# Nanobody variants against methylated-DNA--protein-cysteine methyltransferase

The target is methylated-DNA--protein-cysteine methyltransferase from Pseudomonadota.

Target sequence, possibly one domain of the protein: MADRKEKYHAIIASPCGMLGIVADDAVRCIDFLPARMAARSPATPLARATVRQLKAYFRDARWQFDLPLVLTGTEHQRRVWRVLQTIPVGEVLCYGDVARRLNSGARAVGGACGRNPLPIIVPCHRVVASNGLGGFSGGPVAHATDIKQWLLRHEGA

Starting nanobody, numbered sequentially rather than by an antibody scheme: QVQLQESGGGLVQAGGSLRLSCAASERLFGFYITGWYRQAPGKEREFVATIALAGGTEYADSVKGRFTISRDNAKNTVYLQMNSLKPEDTAVYYCAADDLMSVVPVRYWGQGTQVTVSS

Backbone model:
């Protein structure tokens, strides 16, 4: 608990629960944290800017993020995440649609979405299964599907 | 300024049930009732249950399976159903509201409602 808190430059309450943010010279990580995690005021200028923009997005889903991001992963993962960044608010793609754009498979796309280091900002919630919501890449939180559904409703999708 | 009003506390025998309610005095954008905490005499205030606006819930280990938190979104009211109450649940119960839209964390507390569980 103490060690996990120290890695974050900010920990905030949000409509999606507690969020941990790693943002030094770039935004590197957003984690969904347990509800009992204590809040932490932003410790860096970029963490403060990130928190401000997340709060703006929660106020109005049409907010466009303008933050320096670092997306660490395999080449395939980064290709998937770049496609996600093209999906406008209020719209969705199916996993198969993303897979076809990348000459990949839907299962591999789903895996990449699940490893998204920057949920919300990189909108993996905008990729859905053809027969429903599908999974969510926000990590192994108990309410991951609820978060995805809330984000889509917030966006009017 | 948000004011929180808890209700539903009282005296109950062990094994009994109570349902607590928490409502805000006014609906202010960005402020949401998010959870319940409790404080027994001589102890620090402790986490009991939370409910995210997205609907996810989390409970303290000591109350899992006995307490259920829920939200009526239309009324902006949060409930705590407390079943199988034990004497160690005796405490003042506080609801908390969080400013979900502010960069700086701000939490508001109600005045509390007494729950007393007799043996």
């Amino acid at each position: 608990m103490a060690d996990r808190k120290e890695k974050y430059h900010a920990i905030i309450a949000s409509p999606c629960g507690m969020l941990g943010i790693v943002a030094d010279d770039a935004v590197r990580c957003i984690d969904f944290l347990p509800a009992r995690m204590a809040a932490r005021s932003p410790a860096t200028p970029l963490a403060r800017a990130t928190v401000r923009q997340l709060k703006a997005y929660f106020r109005d889903a049409r907010w466009q993020f303008d933050l320096p991001l670092v997306l660490t992963g395999t080449e395939h993962q980064r290709r998937v995440w770049r496609v996600l960044q093209t999906i406008p608010v209020g719209e969705v793609l199916c996993y198969g649609d993303v897979a076809r754009r990348l000459n990949s498979g839907a299962r591999a796309v789903g895996g990449a979405c699940g490893r998204n280091p920057l949920p919300i900002i990189v909108p993996c919630h905008r990729v859905v299964a053809s027969n429903g919501l599908g999974g969510f890449s926000g990590g192994p939180v108990a309410h991951a599907t609820d978060i995805k559904q809330w984000l889509l409703r917030h966006e009017g999708a | 300024q948000v004011q929180l009003q808890e209700s539903g506390g009282g005296l109950v025998q062990a094994g009994g049930s109570l349902r607590l309610s928490c409502a805000a005095s006014e609906r202010l954008f960005g402020f949401y009732i998010t959870g319940w905490y409790r404080q027994a005499p001589g102890k620090e205030r402790e986490f009991v249950a939370t409910i995210a606006l997205a609907g996810g819930t989390e409970y303290a280990d000591s109350v899992k399976g006995r307490f259920t938190i829920s939200r009526d979104n239309a009324k902006n009211t949060v409930y705590l159903q407390m079943n199988s109450l034990k004497p160690e649940d005796t405490a003042v119960y506080y609801c908390a509201a969080d400013d979900l839209m502010s960069v700086v964390p701000v939490r508001y507390w109600g005045q509390g409602t007494q729950v007393t569980v007799s043996s």

All structures and binding effects described here come from prediction, and none has been measured.

## CDR3 position 102 and the CDR2 flank

The first step puts aspartate in place of Ser102 in the binder's CDR3, and predicted affinity is lower. The swap adds a negative charge where there was a small, neutral hydroxyl. Neither the starting nanobody nor this variant can be placed reliably on the target, so contacts cannot explain the difference. The starting design remains the parent sequence.

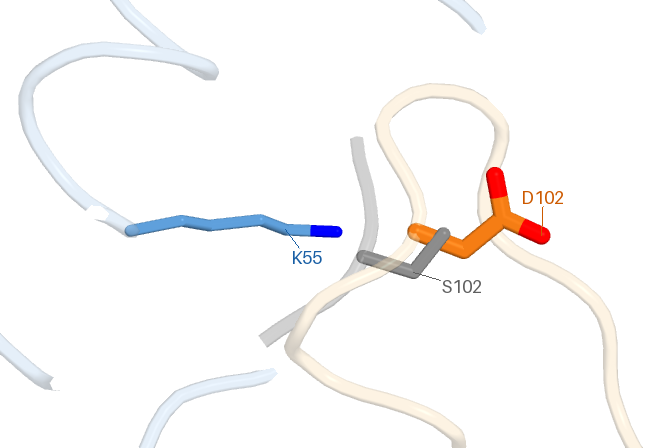
Aspartate (orange) in place of binder Ser102 (gray), with target Lys55 in blue. These views use one predicted model apiece and draw its polar contacts as dashes; a bond that most other predictions lack is treated as absent in the text.

Isoleucine in place of Gly56, in CDR2, is predicted to strengthen binding. The nanobody now takes up a defined position, with Ile56 resting against target His143, Asp146 and Ile147, where a loop leads into a helix. Glycine has no side chain to offer this patch, so the gain plausibly comes from added nonpolar surface, perhaps helped by a stiffer backbone. Ile56 joins the parent sequence.

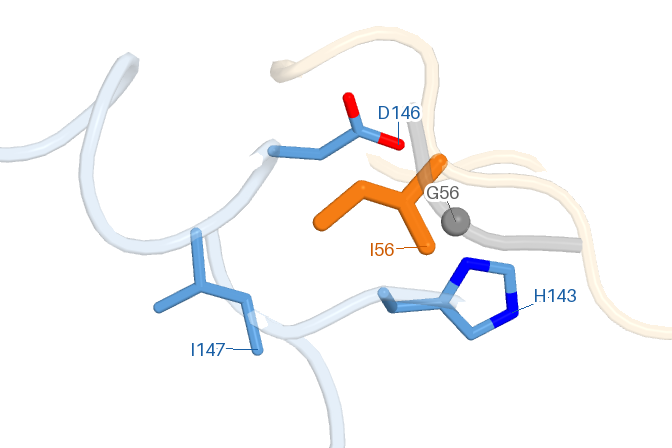
Isoleucine in place of binder Gly56, with target His143, Asp146 and Ile147.

With tyrosine in place of Glu58, also in CDR2, the design is a much poorer predicted binder. Glu58 lies against target Pro34 and Ala35 and forms a hydrogen bond to the Ala35 backbone, whereas the variant has no dependable placement. A carboxylate suits an exposed backbone amide, and a bulky ring probably cannot reproduce that geometry. Glu58 stays.

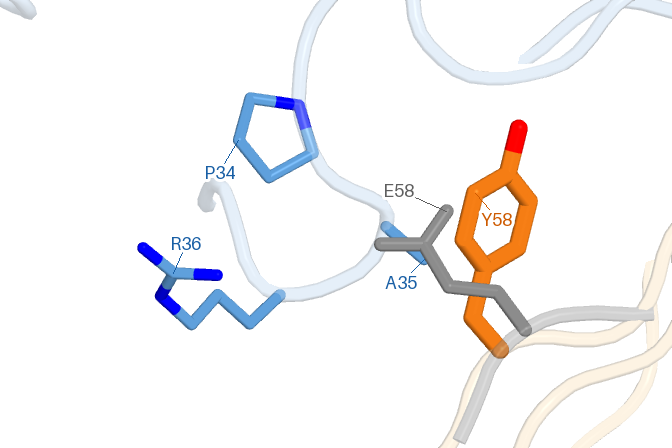
Tyrosine in place of binder Glu58, with target Pro34, Ala35 and Arg36.

## Target Ala13 to Pro15 and the surrounding loops

Glutamine in place of Pro105, in CDR3, is predicted to weaken binding. The proline sits against the target loop formed by Ala39, Arg40 and Ser41, and after the swap the binding mode is uncertain. Proline supplies a compact nonpolar ring and restricts the backbone, so a flexible, polar glutamine may cost both fit and loop shape.

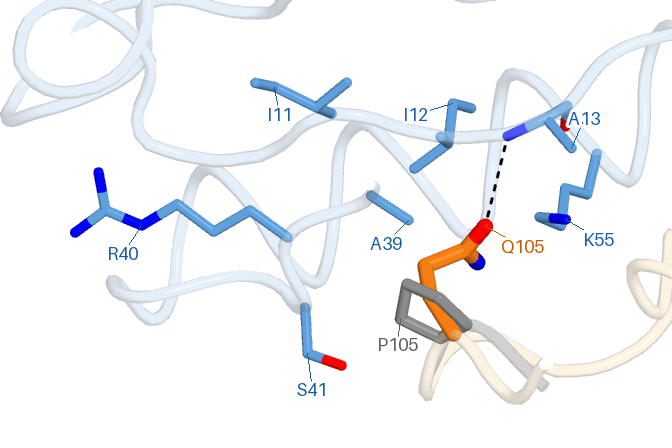
Glutamine in place of binder Pro105, with target residues including Ala39, Arg40 and Ser41.

The next step tries methionine in place of Leu100 in CDR3, and predicted affinity is essentially unchanged. Leucine touches target Ala13 and Ser14, while its backbone makes a hydrogen bond to target Lys55. Methionine keeps that bond and the Ala13 contact but loses Ser14. Another hydrophobic side chain of similar size appears adequate, though it offers no clear advantage, and the parent sequence keeps leucine.

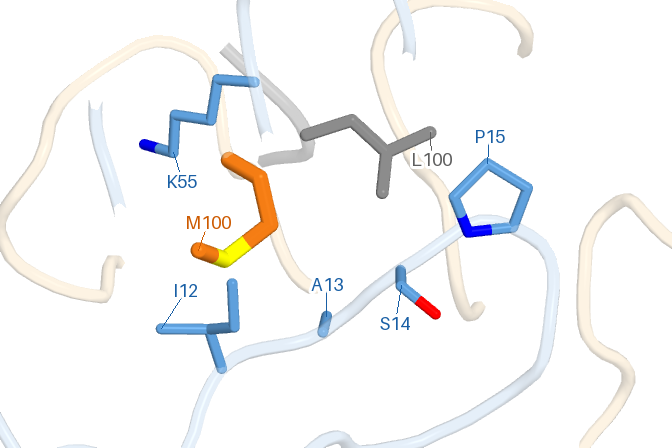
Methionine in place of binder Leu100, with target Ala13, Ser14, Pro15 and Lys55.

Leucine in place of Ala54, in CDR2, is predicted to impair binding severely. Ala54 lies against Trp150 on a target helix, and the leucine variant finds no convincing position. Although leucine is chemically a good partner for an aromatic ring, the likely problem is space: a gap that suits a methyl group may not admit a longer, branched chain.

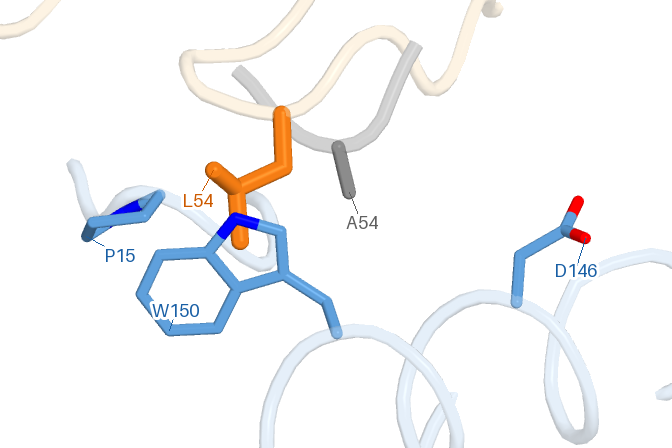
Leucine in place of binder Ala54, laid onto the parent's pose, with target Pro15, Asp146 and Trp150.

With glutamate in place of Asp98 in CDR3, predicted affinity is lower. Asp98 contacts Ala13 on a target strand, while the variant is too uncertainly placed for contacts to be assigned. Both side chains carry the same charge, which suggests that glutamate's extra length or flexibility is the difficulty. Asp98 is retained.

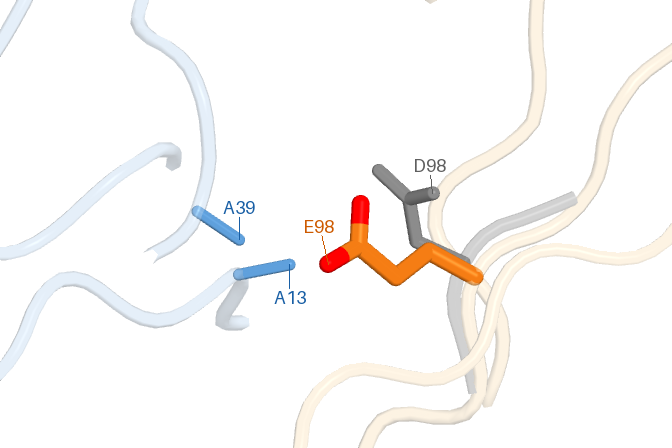
Glutamate in place of binder Asp98, with target Ala13 and Ala39.

Glutamine in place of Leu100 gives a far poorer predicted binder. The complex is no longer well defined, so neither the contacts with target Ala13 and Ser14 nor the backbone bond to Lys55 can be traced. Glutamine is close in size to the tolerated methionine but ends in a polar amide. Together, the two swaps suggest that this position depends on hydrophobic character.

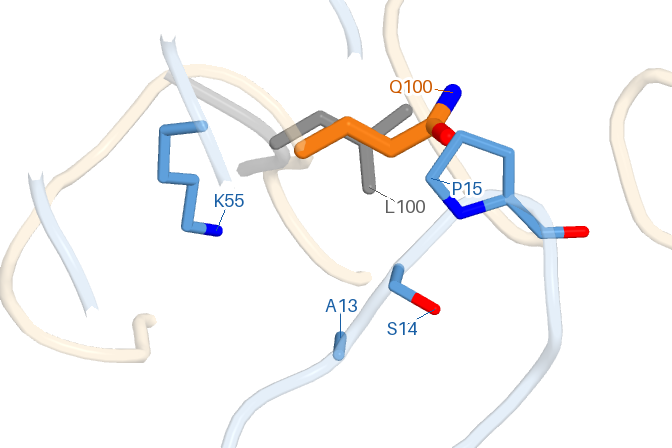
Glutamine in place of binder Leu100, with target Ala13, Ser14, Pro15 and Lys55.

Phenylalanine in place of Glu58 is predicted to weaken binding greatly. Its side chain cannot form glutamate's hydrogen bond to the target Ala35 backbone, and no reliable arrangement replaces the one beside Pro34 and Ala35. Tyrosine fares similarly, so either the loss of the carboxylate or the bulk of the ring could be responsible.

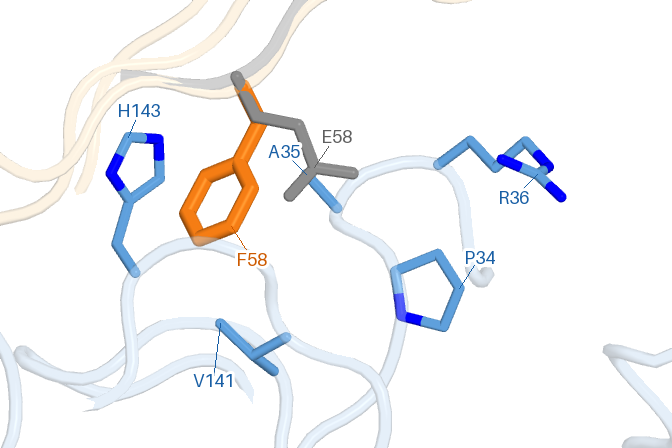
Phenylalanine in place of binder Glu58, with target Pro34, Ala35, Arg36, Val141 and His143.

In CDR1, arginine in place of Ile33 makes predicted affinity much lower. Ile33 rests against target Ser14, while the arginine variant has no settled orientation. The nearby stretch of target, including Ala13, Pro15 and Met18, is uncharged and largely nonpolar. A long, positively charged side chain probably finds neither room nor a compensating charge there.

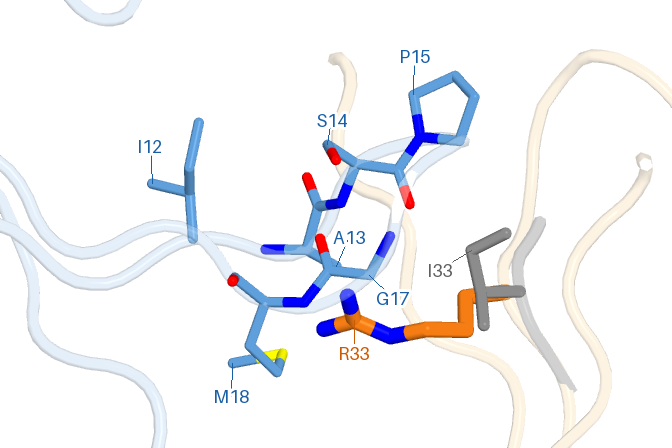
Arginine in place of binder Ile33, laid onto the parent's pose, with target Ala13, Ser14, Pro15, Gly17 and Met18.

## CDR3 along the target's Arg48 to Lys55 helix and adjoining loop

Tyrosine in place of Ser102 is predicted to impair binding sharply. In the parent sequence, which still differs from the start only by Ile56, the Ser102 backbone forms a hydrogen bond to target Lys55. The variant cannot be positioned with confidence. A backbone bond does not directly explain a side-chain preference, but serine may support a loop shape that neither tyrosine nor the earlier aspartate favors.

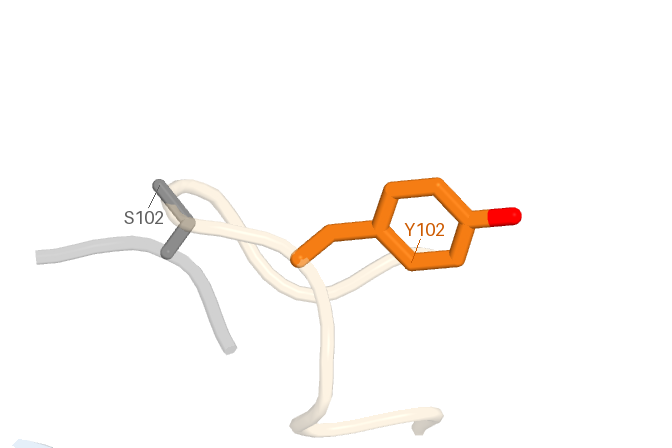
Tyrosine in place of binder Ser102, with no target residue near enough to be drawn.

With leucine in place of Val103, the nanobody is a poorer predicted binder. Valine nestles against target Pro42 and the helix residues Val51 and Arg52, and the swap leaves the docking uncertain. Both side chains are hydrophobic, so shape is the likelier cause: leucine is longer and branches farther from the backbone. Val103 stays.

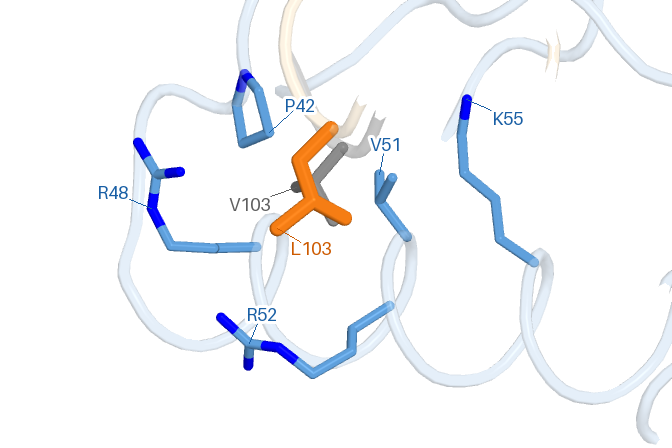
Leucine in place of binder Val103, with target Pro42, Arg48, Val51, Arg52 and Lys55.

With glutamate in place of Val104, predicted affinity is higher. Valine only grazes target Ser41 and Arg48, whereas glutamate forms a hydrogen bond to Ser41 and a salt bridge with Arg48. Its reach and negative charge appear well matched to this polar, basic spot. Elsewhere, binder Phe29 gains a contact with target Arg59, which may also contribute. Glu104 is carried forward alongside Ile56.

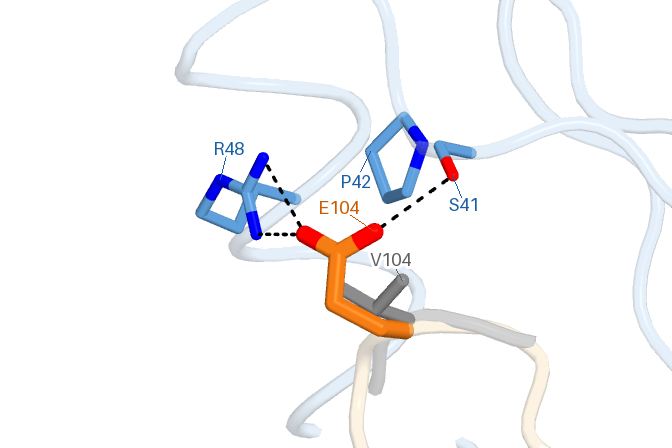
Glutamate in place of binder Val104, with target Ser41, Pro42 and Arg48.

Tryptophan in place of Val103 is predicted to weaken binding substantially. In the updated parent sequence, valine meets target Pro42, Arg48, Val51 and Arg52, but with tryptophan no trustworthy complex emerges. The large indole brings a bigger setback than leucine does on the earlier parent, consistent with a snug site that has little room beyond valine.

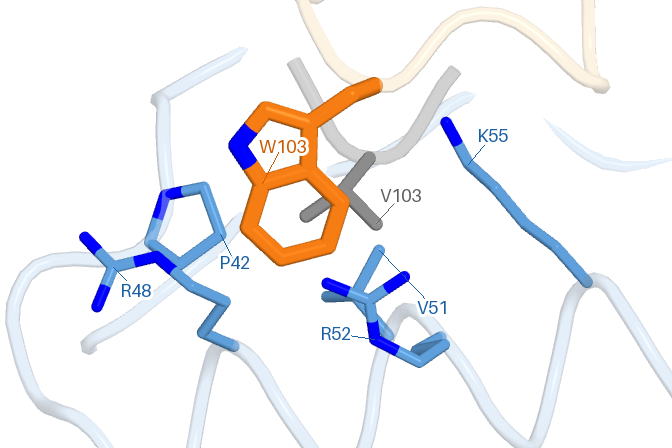
Tryptophan in place of binder Val103, with target Pro42, Arg48, Val51, Arg52 and Lys55.

Asparagine in place of Pro105 yields a much poorer predicted binder. Proline here touches target Ala39 and Ser41, and the variant's placement is unresolved. Since both asparagine and the longer glutamine fall short, length alone is an unlikely explanation. The position more probably relies on proline's rigidity, its nonpolar ring, or both.

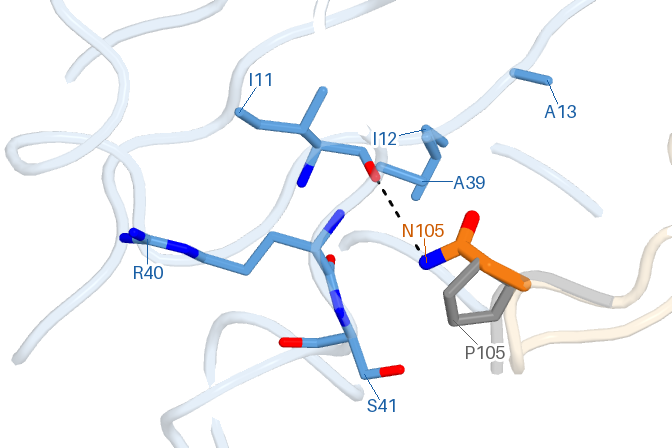
Asparagine in place of binder Pro105, with target residues including Ala39, Arg40 and Ser41.

## The CDR1 and CDR2 face

Leucine in place of Ile56 leaves predicted affinity about the same. At this stage isoleucine contacts target Cys16, His143 and Ile147, and leucine keeps His143 and Ile147 while losing Cys16. This patch seems to accept either branching pattern as long as a hydrophobic side chain covers it. The parent sequence retains Ile56.

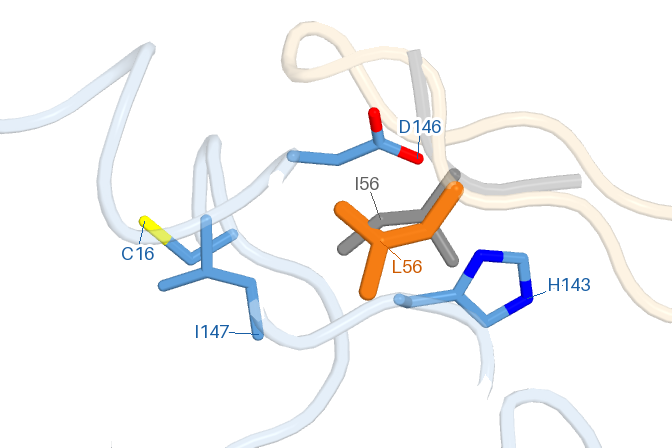
Leucine in place of binder Ile56, with target Cys16, His143, Asp146 and Ile147.

Alanine in place of Tyr32, in CDR1, is predicted to improve binding greatly. Tyrosine makes no consistent contact with the target, but alanine sits directly against target Ala13 and Ser14. Its binder neighbor Ile33 gains contacts with target Ala13, Gly17 and Met18, while binder Phe29 loses target Arg59. Removing the ring probably lets CDR1 settle closer to the target, which would explain how a smaller residue makes a fuller interface. Ala32 enters the parent sequence.

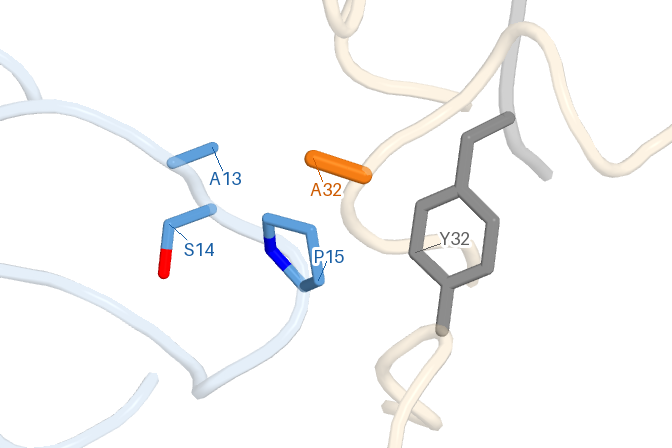
Alanine in place of binder Tyr32, with the earlier binder laid onto the new pose beside target Ala13, Ser14 and Pro15.

Glutamine in place of Tyr59, in CDR2, has no appreciable effect on predicted affinity. Neither residue engages the target in a sustained way, so this side chain probably matters little to the interface, despite being next to the sensitive Glu58. The swap is not carried forward.

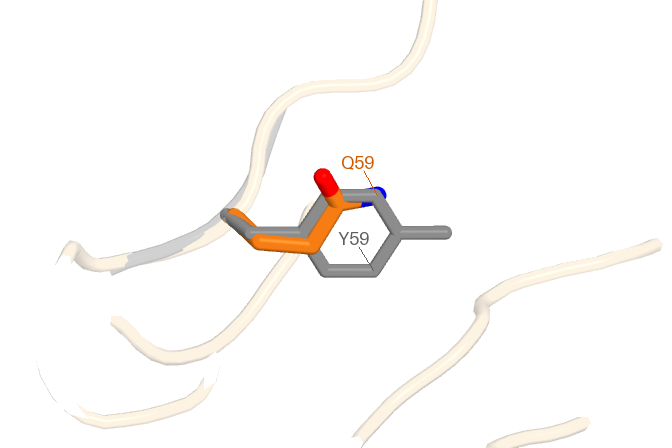
Glutamine in place of binder Tyr59, with no target residue near enough to be drawn.

## The whole interface

The best design overall carries alanine in place of Tyr32, isoleucine in place of Gly56 and glutamate in place of Val104. It is a far better predicted binder than the starting nanobody, and its interface is modelled with confidence.

Best sequence: QVQLQESGGGLVQAGGSLRLSCAASERLFGFAITGWYRQAPGKEREFVATIALAGITEYADSVKGRFTISRDNAKNTVYLQMNSLKPEDTAVYYCAADDLMSVEPVRYWGQGTQVTVSS

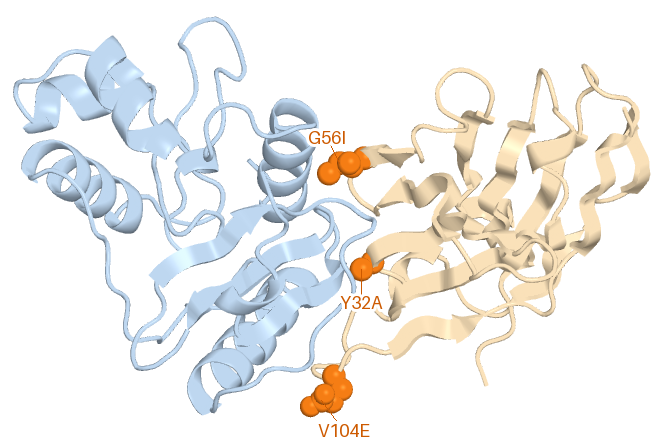
The whole final complex, with the target in pale blue, the binder in pale orange and the side chains that differ from the start as orange spheres.

The predictions favor close, mostly nonpolar contact along the target stretch from Ala13 to Met18. The binder does best with a small residue at position 32 and isoleucine at 33, together with the short Asp98 against target Ala13. Position 100 takes leucine or methionine, and in the best design both Leu100 and Leu53 lie against target Pro15.

In CDR2, the predictions favor a small residue at 54, where alanine touches target Trp150 and shares a backbone-to-backbone hydrogen bond with Pro15. Position 56 suits isoleucine or leucine against target His143 and Ile147, and position 58 suits glutamate for its bond to the target Ala35 backbone. Binder Thr50 and framework Phe47 also meet Ala35, though no swap tests them.

Along the target helix and adjoining loop, the favored CDR3 has serine at 102, a compact valine at 103 against target Val51 and Arg52, glutamate at 104 to pair with target Arg48 and Ser41, and proline at 105. The backbones of binder residues 100 and 102 add hydrogen bonds to target Lys55.

The predictions argue against extra bulk at 32, 54, 98, 102 and 103, aromatic rings at 58, arginine at 33, aspartate at 102, and polar amides at 100 or 105. Overall they favor compact side chains where the surfaces come close, hydrophobic cover over the target's Ile147 patch, and added charge where the target offers a partner for it.